The binder covered a largely helical surface of a putative two-component response regulator receiver, a CheY-like protein from Bradyrhizobium. There, a stretch of nonpolar side chains lay among charged residues and was bordered by loops. The 88-residue minibinder met this surface with its second and third helices. All structures were predicted, and every binding outcome was inferred from them without any measurement.

Target sequence: MAGPMRANDRARILIVEDDPLIGFDLAVELEHAGFAVVGVAPSVAKALTLFEQHGCDLAILDVNLGRETSAPIASMLAAAHVPFIGVTGYLVDQCPPEFSAVPLLSKPFQTTRLVAELRRQLSTQS

Starting binder sequence: SQEYYARRLDELEALVREIQRILDEKVKANGLTDEKEKMQRYAAALEFRTKELKKDAAAGRVDRRLILMVKFMTPQAADLYEDALAVN

Here is the predicted structure of the unmutated complex.
């Protein structure tokens, strides 16, 4: 018998954010909003590993991860047809072209705004 | 249970302290690099959060936030430990 699949039916979100305090807080907030966070990745290398191991239905990518950008993850997700949302600081007009066709949220952002955008992205996949 | 999460947080604190000890040794031996500095910042963030959560657990506040934080922090600390061992 297939039991209640709420946890298995929850959209699976990968978070790529190099500040662990921000990333862990966001992960908890998204779990409270009904998503299943597969992990929080502080770097491109870790994000690639988590995606290869677990996959995801959608990713949240901080555009800047210190001395690197998340563009390589964005490229991989686009090639895998996995939607993603970019988040960025106050210098948004220099985002890599990998983010040109996806939603971008400026930091600081309200969690409700992010949740609404996640739900919008997931609904357009049907 | 409160006792379970208090023990998990004690273990997490001990792991983070060991990570910091290893990184300090590597920095003294081979110098500070961007990679090691990022690891030190990450360990400091884990330390800060662990101390916050231990305070909550000691006060009996083992709520869903604490449980989820332990869930997300535990694999990150384990990964950082392996990274600290591997860095030159």
């Amino acid at each position: 018998m297939a039991g209640p699949m709420r946890a298995n039916d929850r959209a699976r979100i990968l978070i790529v954010e190099d500040d662990p305090l921000i990333g862990f807080d966001l992960a908890v907030e998204l779990e409270h909003a009904g998503f299943a966070v597969v992990g929080v990745a502080p770097s491109v290398a870790k994000a690639l590993t988590l995606f290869e191991q677990h996959g995801c239905d959608l990713a949240i990518l901080d555009v800047n991860l210190g001395r690197e950008t998340s563009a390589p993850i964005a490229s991989m997700l686009a090639a895998a047809h996995v939607p993603f949302i970019g988040v960025t600081g106050y210098l948004v007009d220099q985002c890599p072209p990998e983010f040109s066709a996806v939603p971008l949220l400026s930091k600081p952002f309200q969690t409700t705004r992010l949740v609404a955008e996640l739900r919008r992205q997931l609904s357009t996949q049907s | 249970s409160q006792e379970y999460y208090a023990r998990r947080l004690d273990e997490l604190e001990a792991l983070v302290r060991e990570i910091q000890r290893i990184l300090d040794e590597k920095v003294k031996a081979n110098g500070l690099t961007d990679e090691k500095e990022k690891m030190q910042r990450y360990a400091a963030a884990l330390e800060f959060r662990t101390k916050e959560l231990k305070k909550d657990a000691a006060a009996g506040r083992v709520d869903r936030r604490l449980i989820l934080m332990v869930k997300f922090m535990t694999p990150q600390a384990a990964d950082l430990y392996e990274d600290a061992l591997a860095v030159n």

The first candidate carried Phe48Trp, in the binder's second helix, where the phenylalanine had rested against target Leu21. The predicted result was enhanced binding. Tryptophan met the same leucine, and its larger ring may have covered that nonpolar side chain more fully. The swap was carried forward.

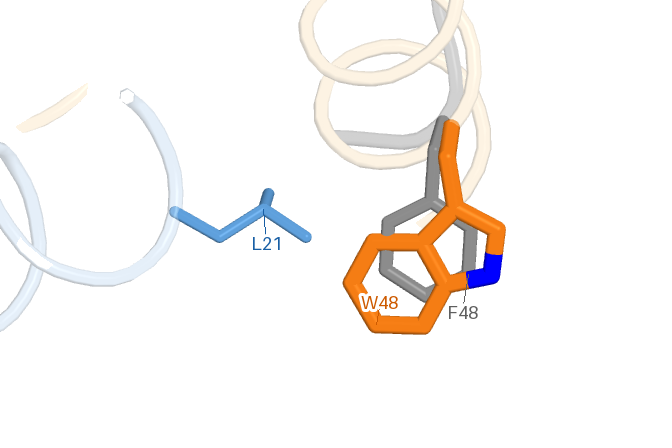
Phe48Trp beside target Leu21, with the old side chain in gray, the new one in orange and the target residue in blue. The close-ups each come from a single predicted structure, whose polar contacts are dashed; some don't hold up in repeat predictions, and the text doesn't count them.

Binder Lys38, in the same helix, had only grazed target Asp18, Pro42 and Leu65. The model suggested that Lys38Asp left affinity higher than before. The aspartate lay against target Arg67 and formed a salt bridge with it, so the gain probably came from replacing a positive charge with a negative one near that arginine. Asp38 joined Trp48 in the best design so far.

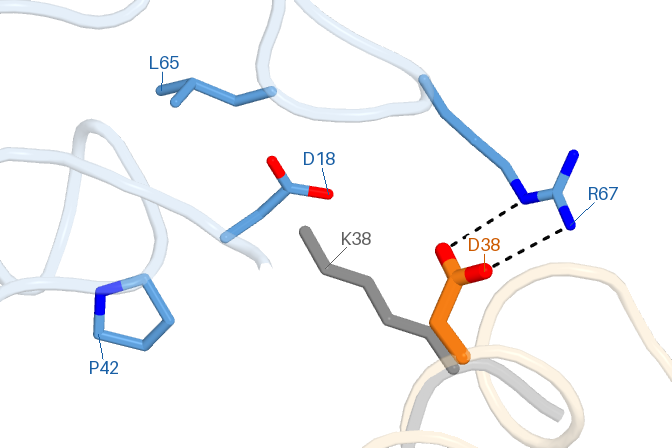
Lys38Asp with target Asp18, Pro42, Leu65 and Arg67.

Asp34Trp removed another second-helix aspartate that touched target Arg67 and paired with its charge. With this swap, predicted affinity stayed about where it was. Tryptophan still contacted the arginine, without a salt bridge, while binder Asp38 lost its close packing there. Contact with the broad ring may have offset these losses. The swap was not kept.

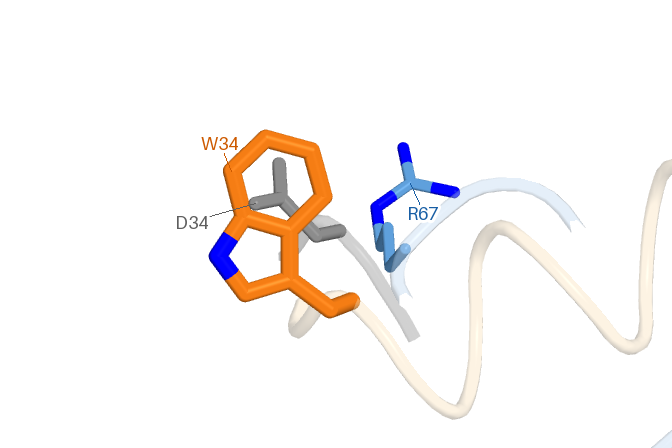
Asp34Trp beside target Arg67.

Binder Tyr42, also in the second helix, lay against target Pro20 and Pro42. The Tyr42Arg candidate was predicted to engage the target about as strongly as the best design so far. Arginine reached both prolines, plausibly using its hydrocarbon stem in place of the ring, although binder Asp38 lost its packing and salt bridge with target Arg67. Tyrosine was retained.

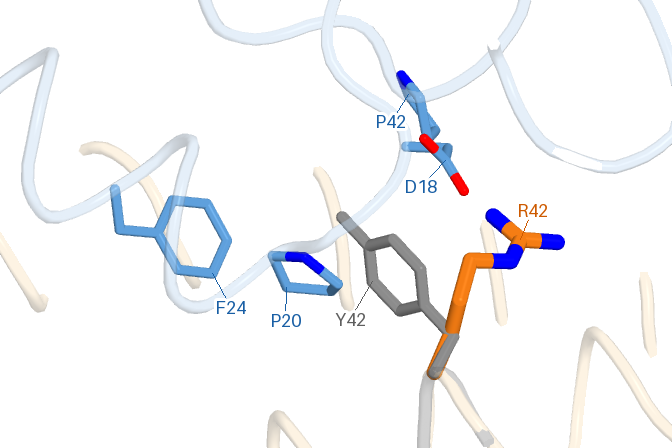
Tyr42Arg with target Asp18, Pro20, Phe24 and Pro42.

In the binder's third helix, Phe72 contacted target Phe24, Ala27, Glu31 and Val37. In the model, the Phe72Ser candidate performed far worse than the best design so far. Serine only brushed target Ala27. Binder Leu68 also lost contact with target Glu31, binder Gln76 its hydrogen bond to the backbone of target Val40, and binder Asp38 its packing against target Arg67. The small polar side chain probably left a mostly nonpolar patch unfilled and unsettled the wider interface. The swap was rejected.

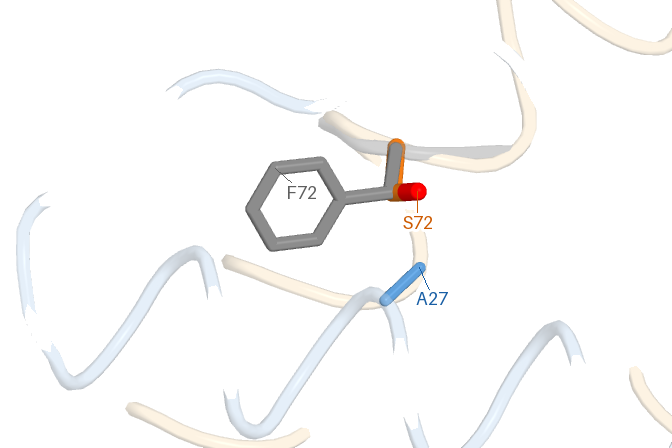
Phe72Ser near target Ala27, with the old binder laid onto the new pose.

The binder was next changed by Arg64Asn, at a third-helix position that had touched target His32 and formed a salt bridge with target Glu31, close to the like charge of target Arg10. No net effect on binding was predicted. Asparagine kept only a glancing contact with the histidine. Losing an attraction and a repulsion together may have balanced out, and the arginine stayed.

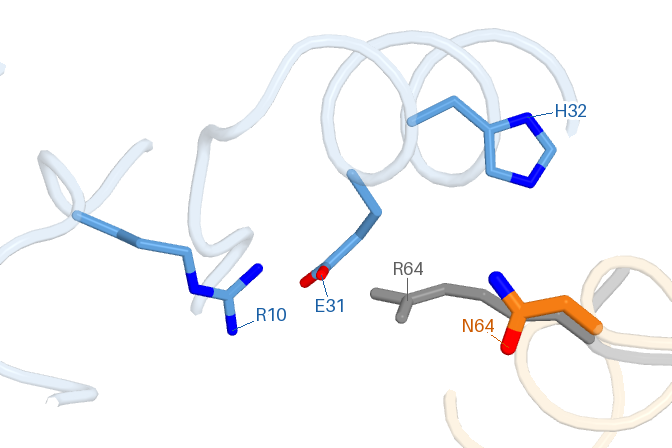
Arg64Asn with target Arg10, Glu31 and His32.

Asp34Met again replaced the binder aspartate that paired with target Arg67. The model suggested that this left affinity essentially unchanged. Methionine lay against the arginine, and binder Asp38 no longer did. As with tryptophan, an uncharged side chain appeared able to stand in for this salt bridge. The candidate was set aside.

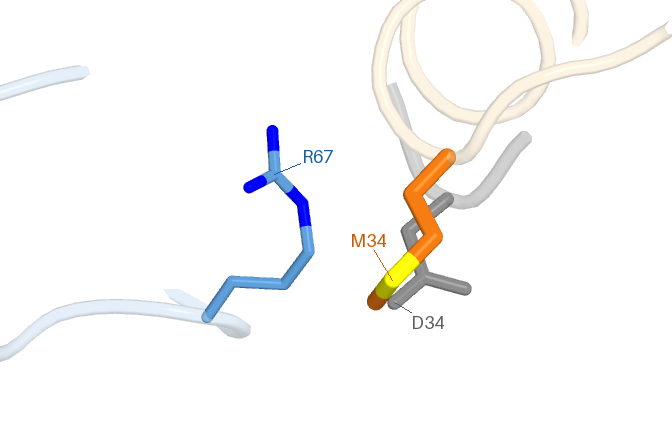
Asp34Met beside target Arg67.

Binder Arg49, in the second helix, leaned on target Leu21 and formed a salt bridge with target Asp25. With Arg49Asp, predicted affinity fell sharply. The shorter side chain scarcely reached target Leu21 and Phe24. The salt bridge from binder Asp34 to target Arg67 also disappeared, as did the contact of binder Met69 with target Asp25. The likely cause was lost packing combined with an acid placed near another acid, though this swap could not separate the two. Arginine was retained.

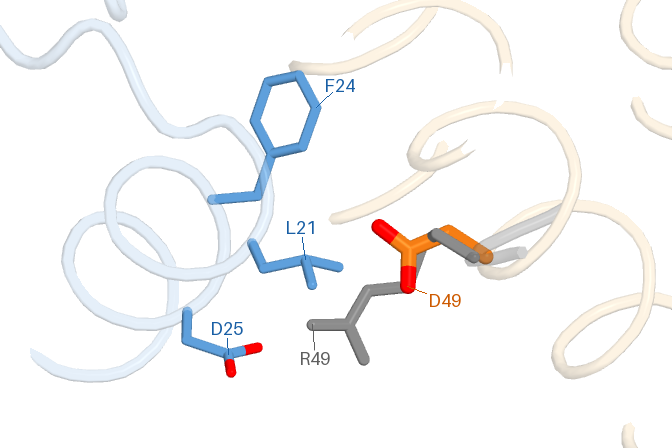
Arg49Asp with target Leu21, Phe24 and Asp25.

Ala43Val enlarged a second-helix residue that had no consistent contact with the target. The candidate was predicted to bind about as strongly as the best design so far. Valine found no stable partner on the target either, which probably explained the lack of effect, and it was not adopted.

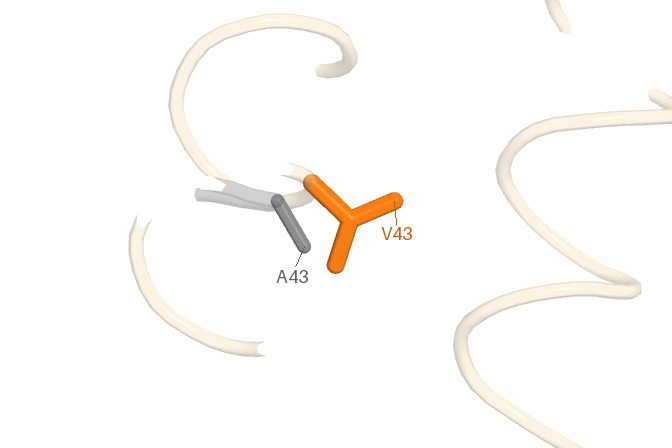
Ala43Val, with no target residue close enough to be drawn.

Binder Leu68, in the third helix, sat against target Val28 and Glu31. The Leu68Met candidate performed worse in the model than the best design so far. Methionine kept the glutamate contact but lost the valine, suggesting that branched leucine fitted this spot better than a flexible, unbranched chain. Leucine stayed.

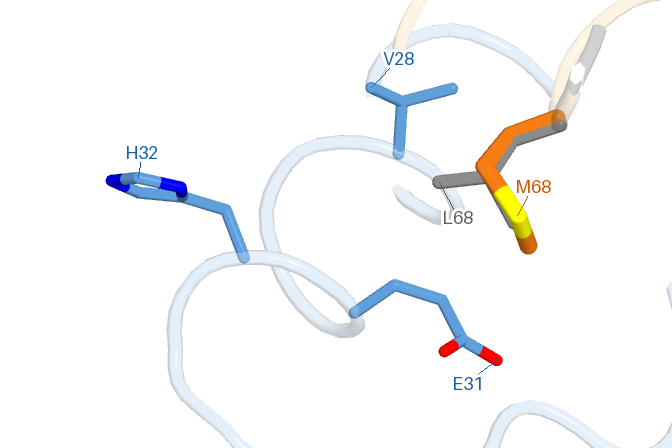
Leu68Met with target Val28, Glu31 and His32.

Asp34Glu lengthened the binder side chain that rested on target Arg67 while preserving its charge. The computed effect on binding was negligible. Glutamate reproduced both the packing and the salt bridge, so the extra reach apparently added nothing. The aspartate remained.

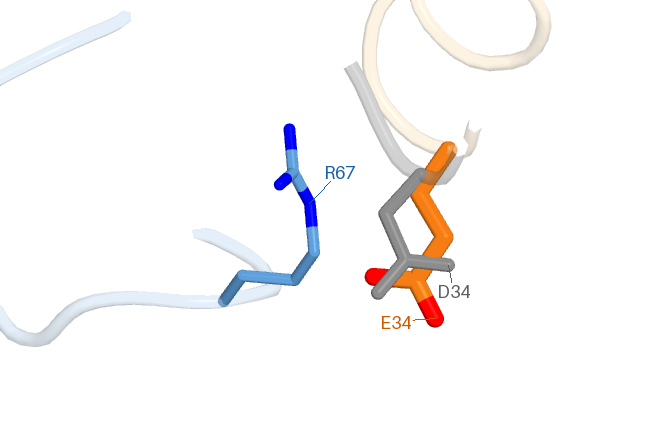
Asp34Glu beside target Arg67.

Tyr42Glu put an acid in place of the binder ring that covered target Pro20 and Pro42. The model suggested that affinity remained about where it was. Glutamate made only marginal contact with the prolines, and binder Gln76 lost its hydrogen bond to the backbone of target Val40. The contacts did not explain why these losses were tolerated. The swap was not kept.

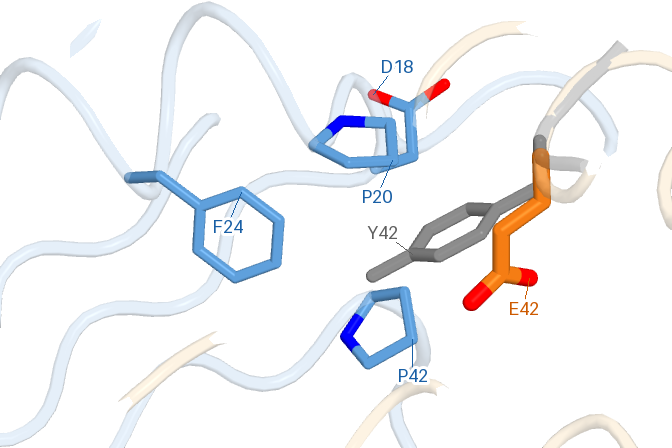
Tyr42Glu with target Asp18, Pro20, Phe24 and Pro42.

Binder Met69, in the third helix, touched target Phe24, Asp25 and Val28. With Met69Leu, predicted affinity held roughly steady. Leucine gave up the aspartate but kept both nonpolar partners, which were probably the more important ones here. Methionine was retained.

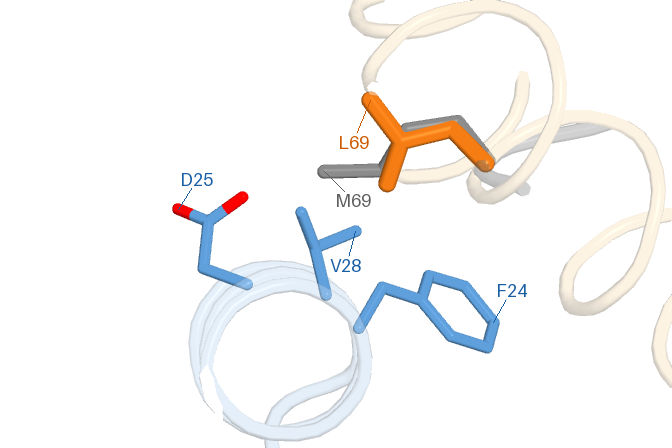
Met69Leu with target Phe24, Asp25 and Val28.

Farther along that helix, binder Gln76 contacted target Phe24 and hydrogen-bonded to the backbone of target Val40. The Gln76Phe candidate was predicted to engage the target more strongly than the best design so far. The ring gave up the hydrogen bond but lay against target Pro20, Phe24 and Pro42. Elsewhere, binder Arg41 gained a hydrogen bond to the backbone of target Asp18 and binder Asp79 a salt bridge with target Lys46, while binder Lys71 came near the like charge of target Arg10. Broader nonpolar contact, perhaps helped by the new polar pairings, seemed to outweigh the costs. Phe76 was carried forward with Trp48 and Asp38.

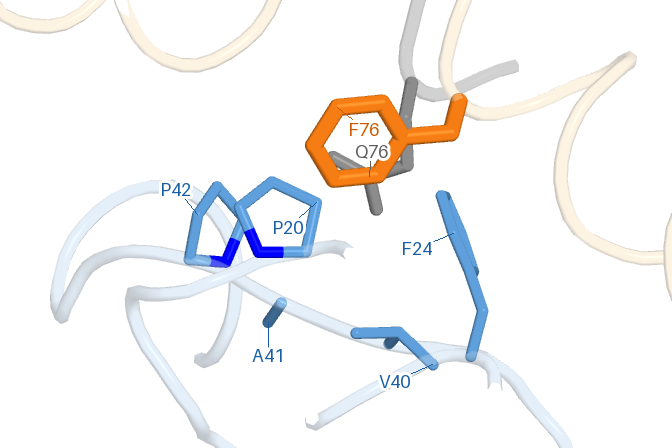
Gln76Phe with target Pro20, Phe24, Val40, Ala41 and Pro42.

Arg65Glu reversed the charge of a third-helix residue that had bridged to target Asp25 and rested on target Val28. In the model, this candidate performed on par with the best design so far. Glutamate kept only the valine contact. The salt bridge may have been dispensable because binder Arg49 could still pair with the same aspartate. The swap was not adopted.

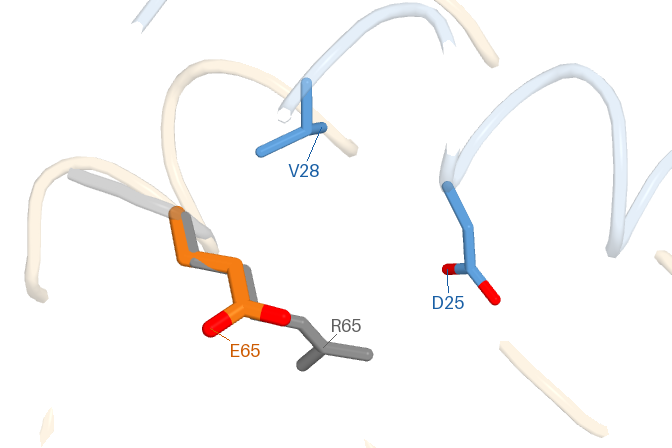
Arg65Glu with target Asp25 and Val28.

The binder was then changed by Tyr42Trp, enlarging the ring that lay on target Pro20 and Pro42. No net change in binding was predicted. Tryptophan kept both prolines and added a hydrogen bond to the backbone of target Asp18. Since arginine and glutamate had also made little difference, the position appeared broadly tolerant. Tyrosine stayed.

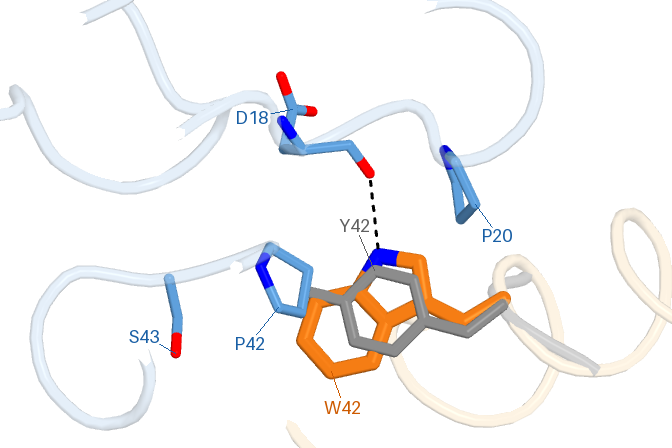
Tyr42Trp with target Asp18, Pro20, Pro42 and Ser43.

Phe76Tyr added a hydroxyl to the binder ring that contacted target Pro20, Phe24 and Pro42. The model suggested that this left affinity much as before. Tyrosine met the same partners, implying that the aromatic ring supplied the benefit and the hydroxyl mattered little. Phenylalanine was retained.

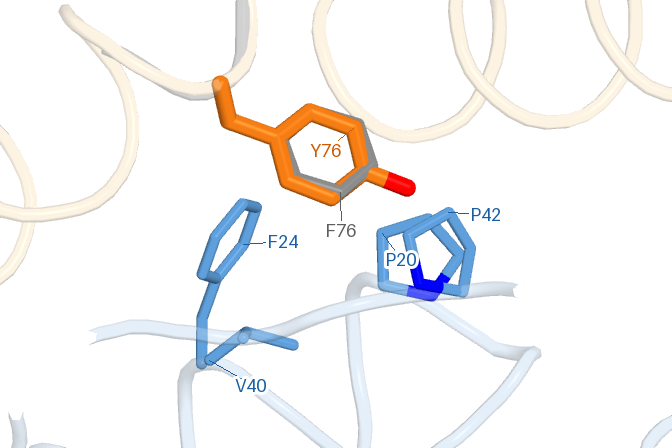
Phe76Tyr with target Pro20, Phe24, Val40 and Pro42.

Binder Asp83, in the third helix, formed a salt bridge with target Lys46. With Asp83Gln, computed affinity stayed about level. Glutamine made no lasting contact with the target, but binder Asp79 may have been enough to satisfy the lysine. The aspartate was kept.

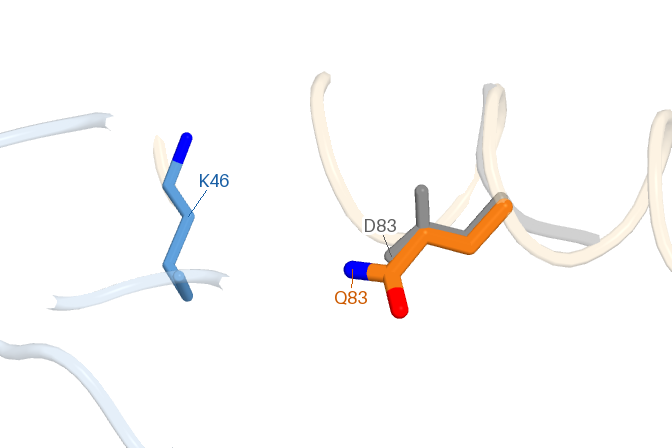
Asp83Gln near target Lys46.

Asp34Trp was tried again, now with binder Phe76 present, removing the aspartate's salt bridge to target Arg67. The candidate was predicted to engage the target about as strongly as the best design so far. Tryptophan once more lay against the arginine, consistent with a position that did not require a charge. The swap was not carried forward.

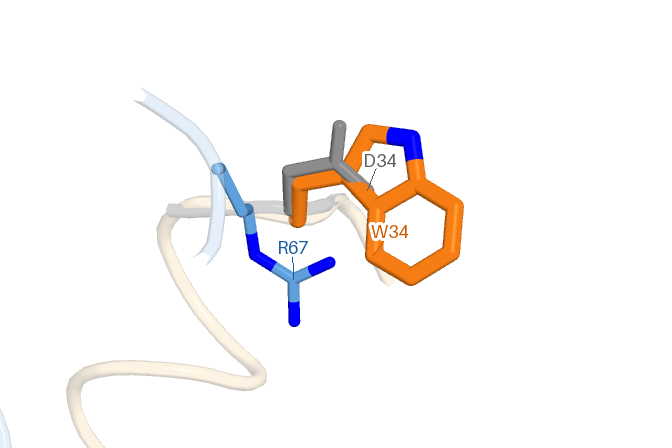
Asp34Trp beside target Arg67.

The best design overall combined Lys38Asp, Phe48Trp and Gln76Phe. In the predictions it ranked far above the starting design, and its interface was modelled with confidence.

Final binder sequence: SQEYYARRLDELEALVREIQRILDEKVKANGLTDEKEDMQRYAAALEWRTKELKKDAAAGRVDRRLILMVKFMTPFAADLYEDALAVN

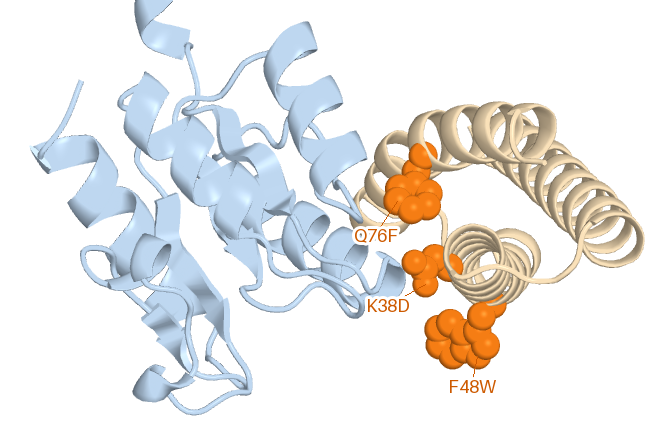
The whole final complex, with the target in pale blue, the binder in pale orange and the side chains changed by Lys38Asp, Phe48Trp and Gln76Phe as orange spheres.

Overall, the predictions favored large nonpolar side chains over the target surface formed by Pro20, Leu21, Phe24, Ala27, Val28, Val37 and Pro42. On the binder, that meant phenylalanine at position 72, phenylalanine or tyrosine at 76, tryptophan at 48 and leucine at 68, with methionine or leucine serving at 69. Around this core, they favored binder Arg49 opposite target Asp25 and binder Asp38 opposite target Arg67. Binder positions 34, 42, 43, 64, 65 and 83 tolerated the single swaps tried, so not every modelled salt bridge needed preserving. The changes to avoid, on these predictions, were a small polar residue at binder position 72, an acid at 49 and, less severely, methionine at 68.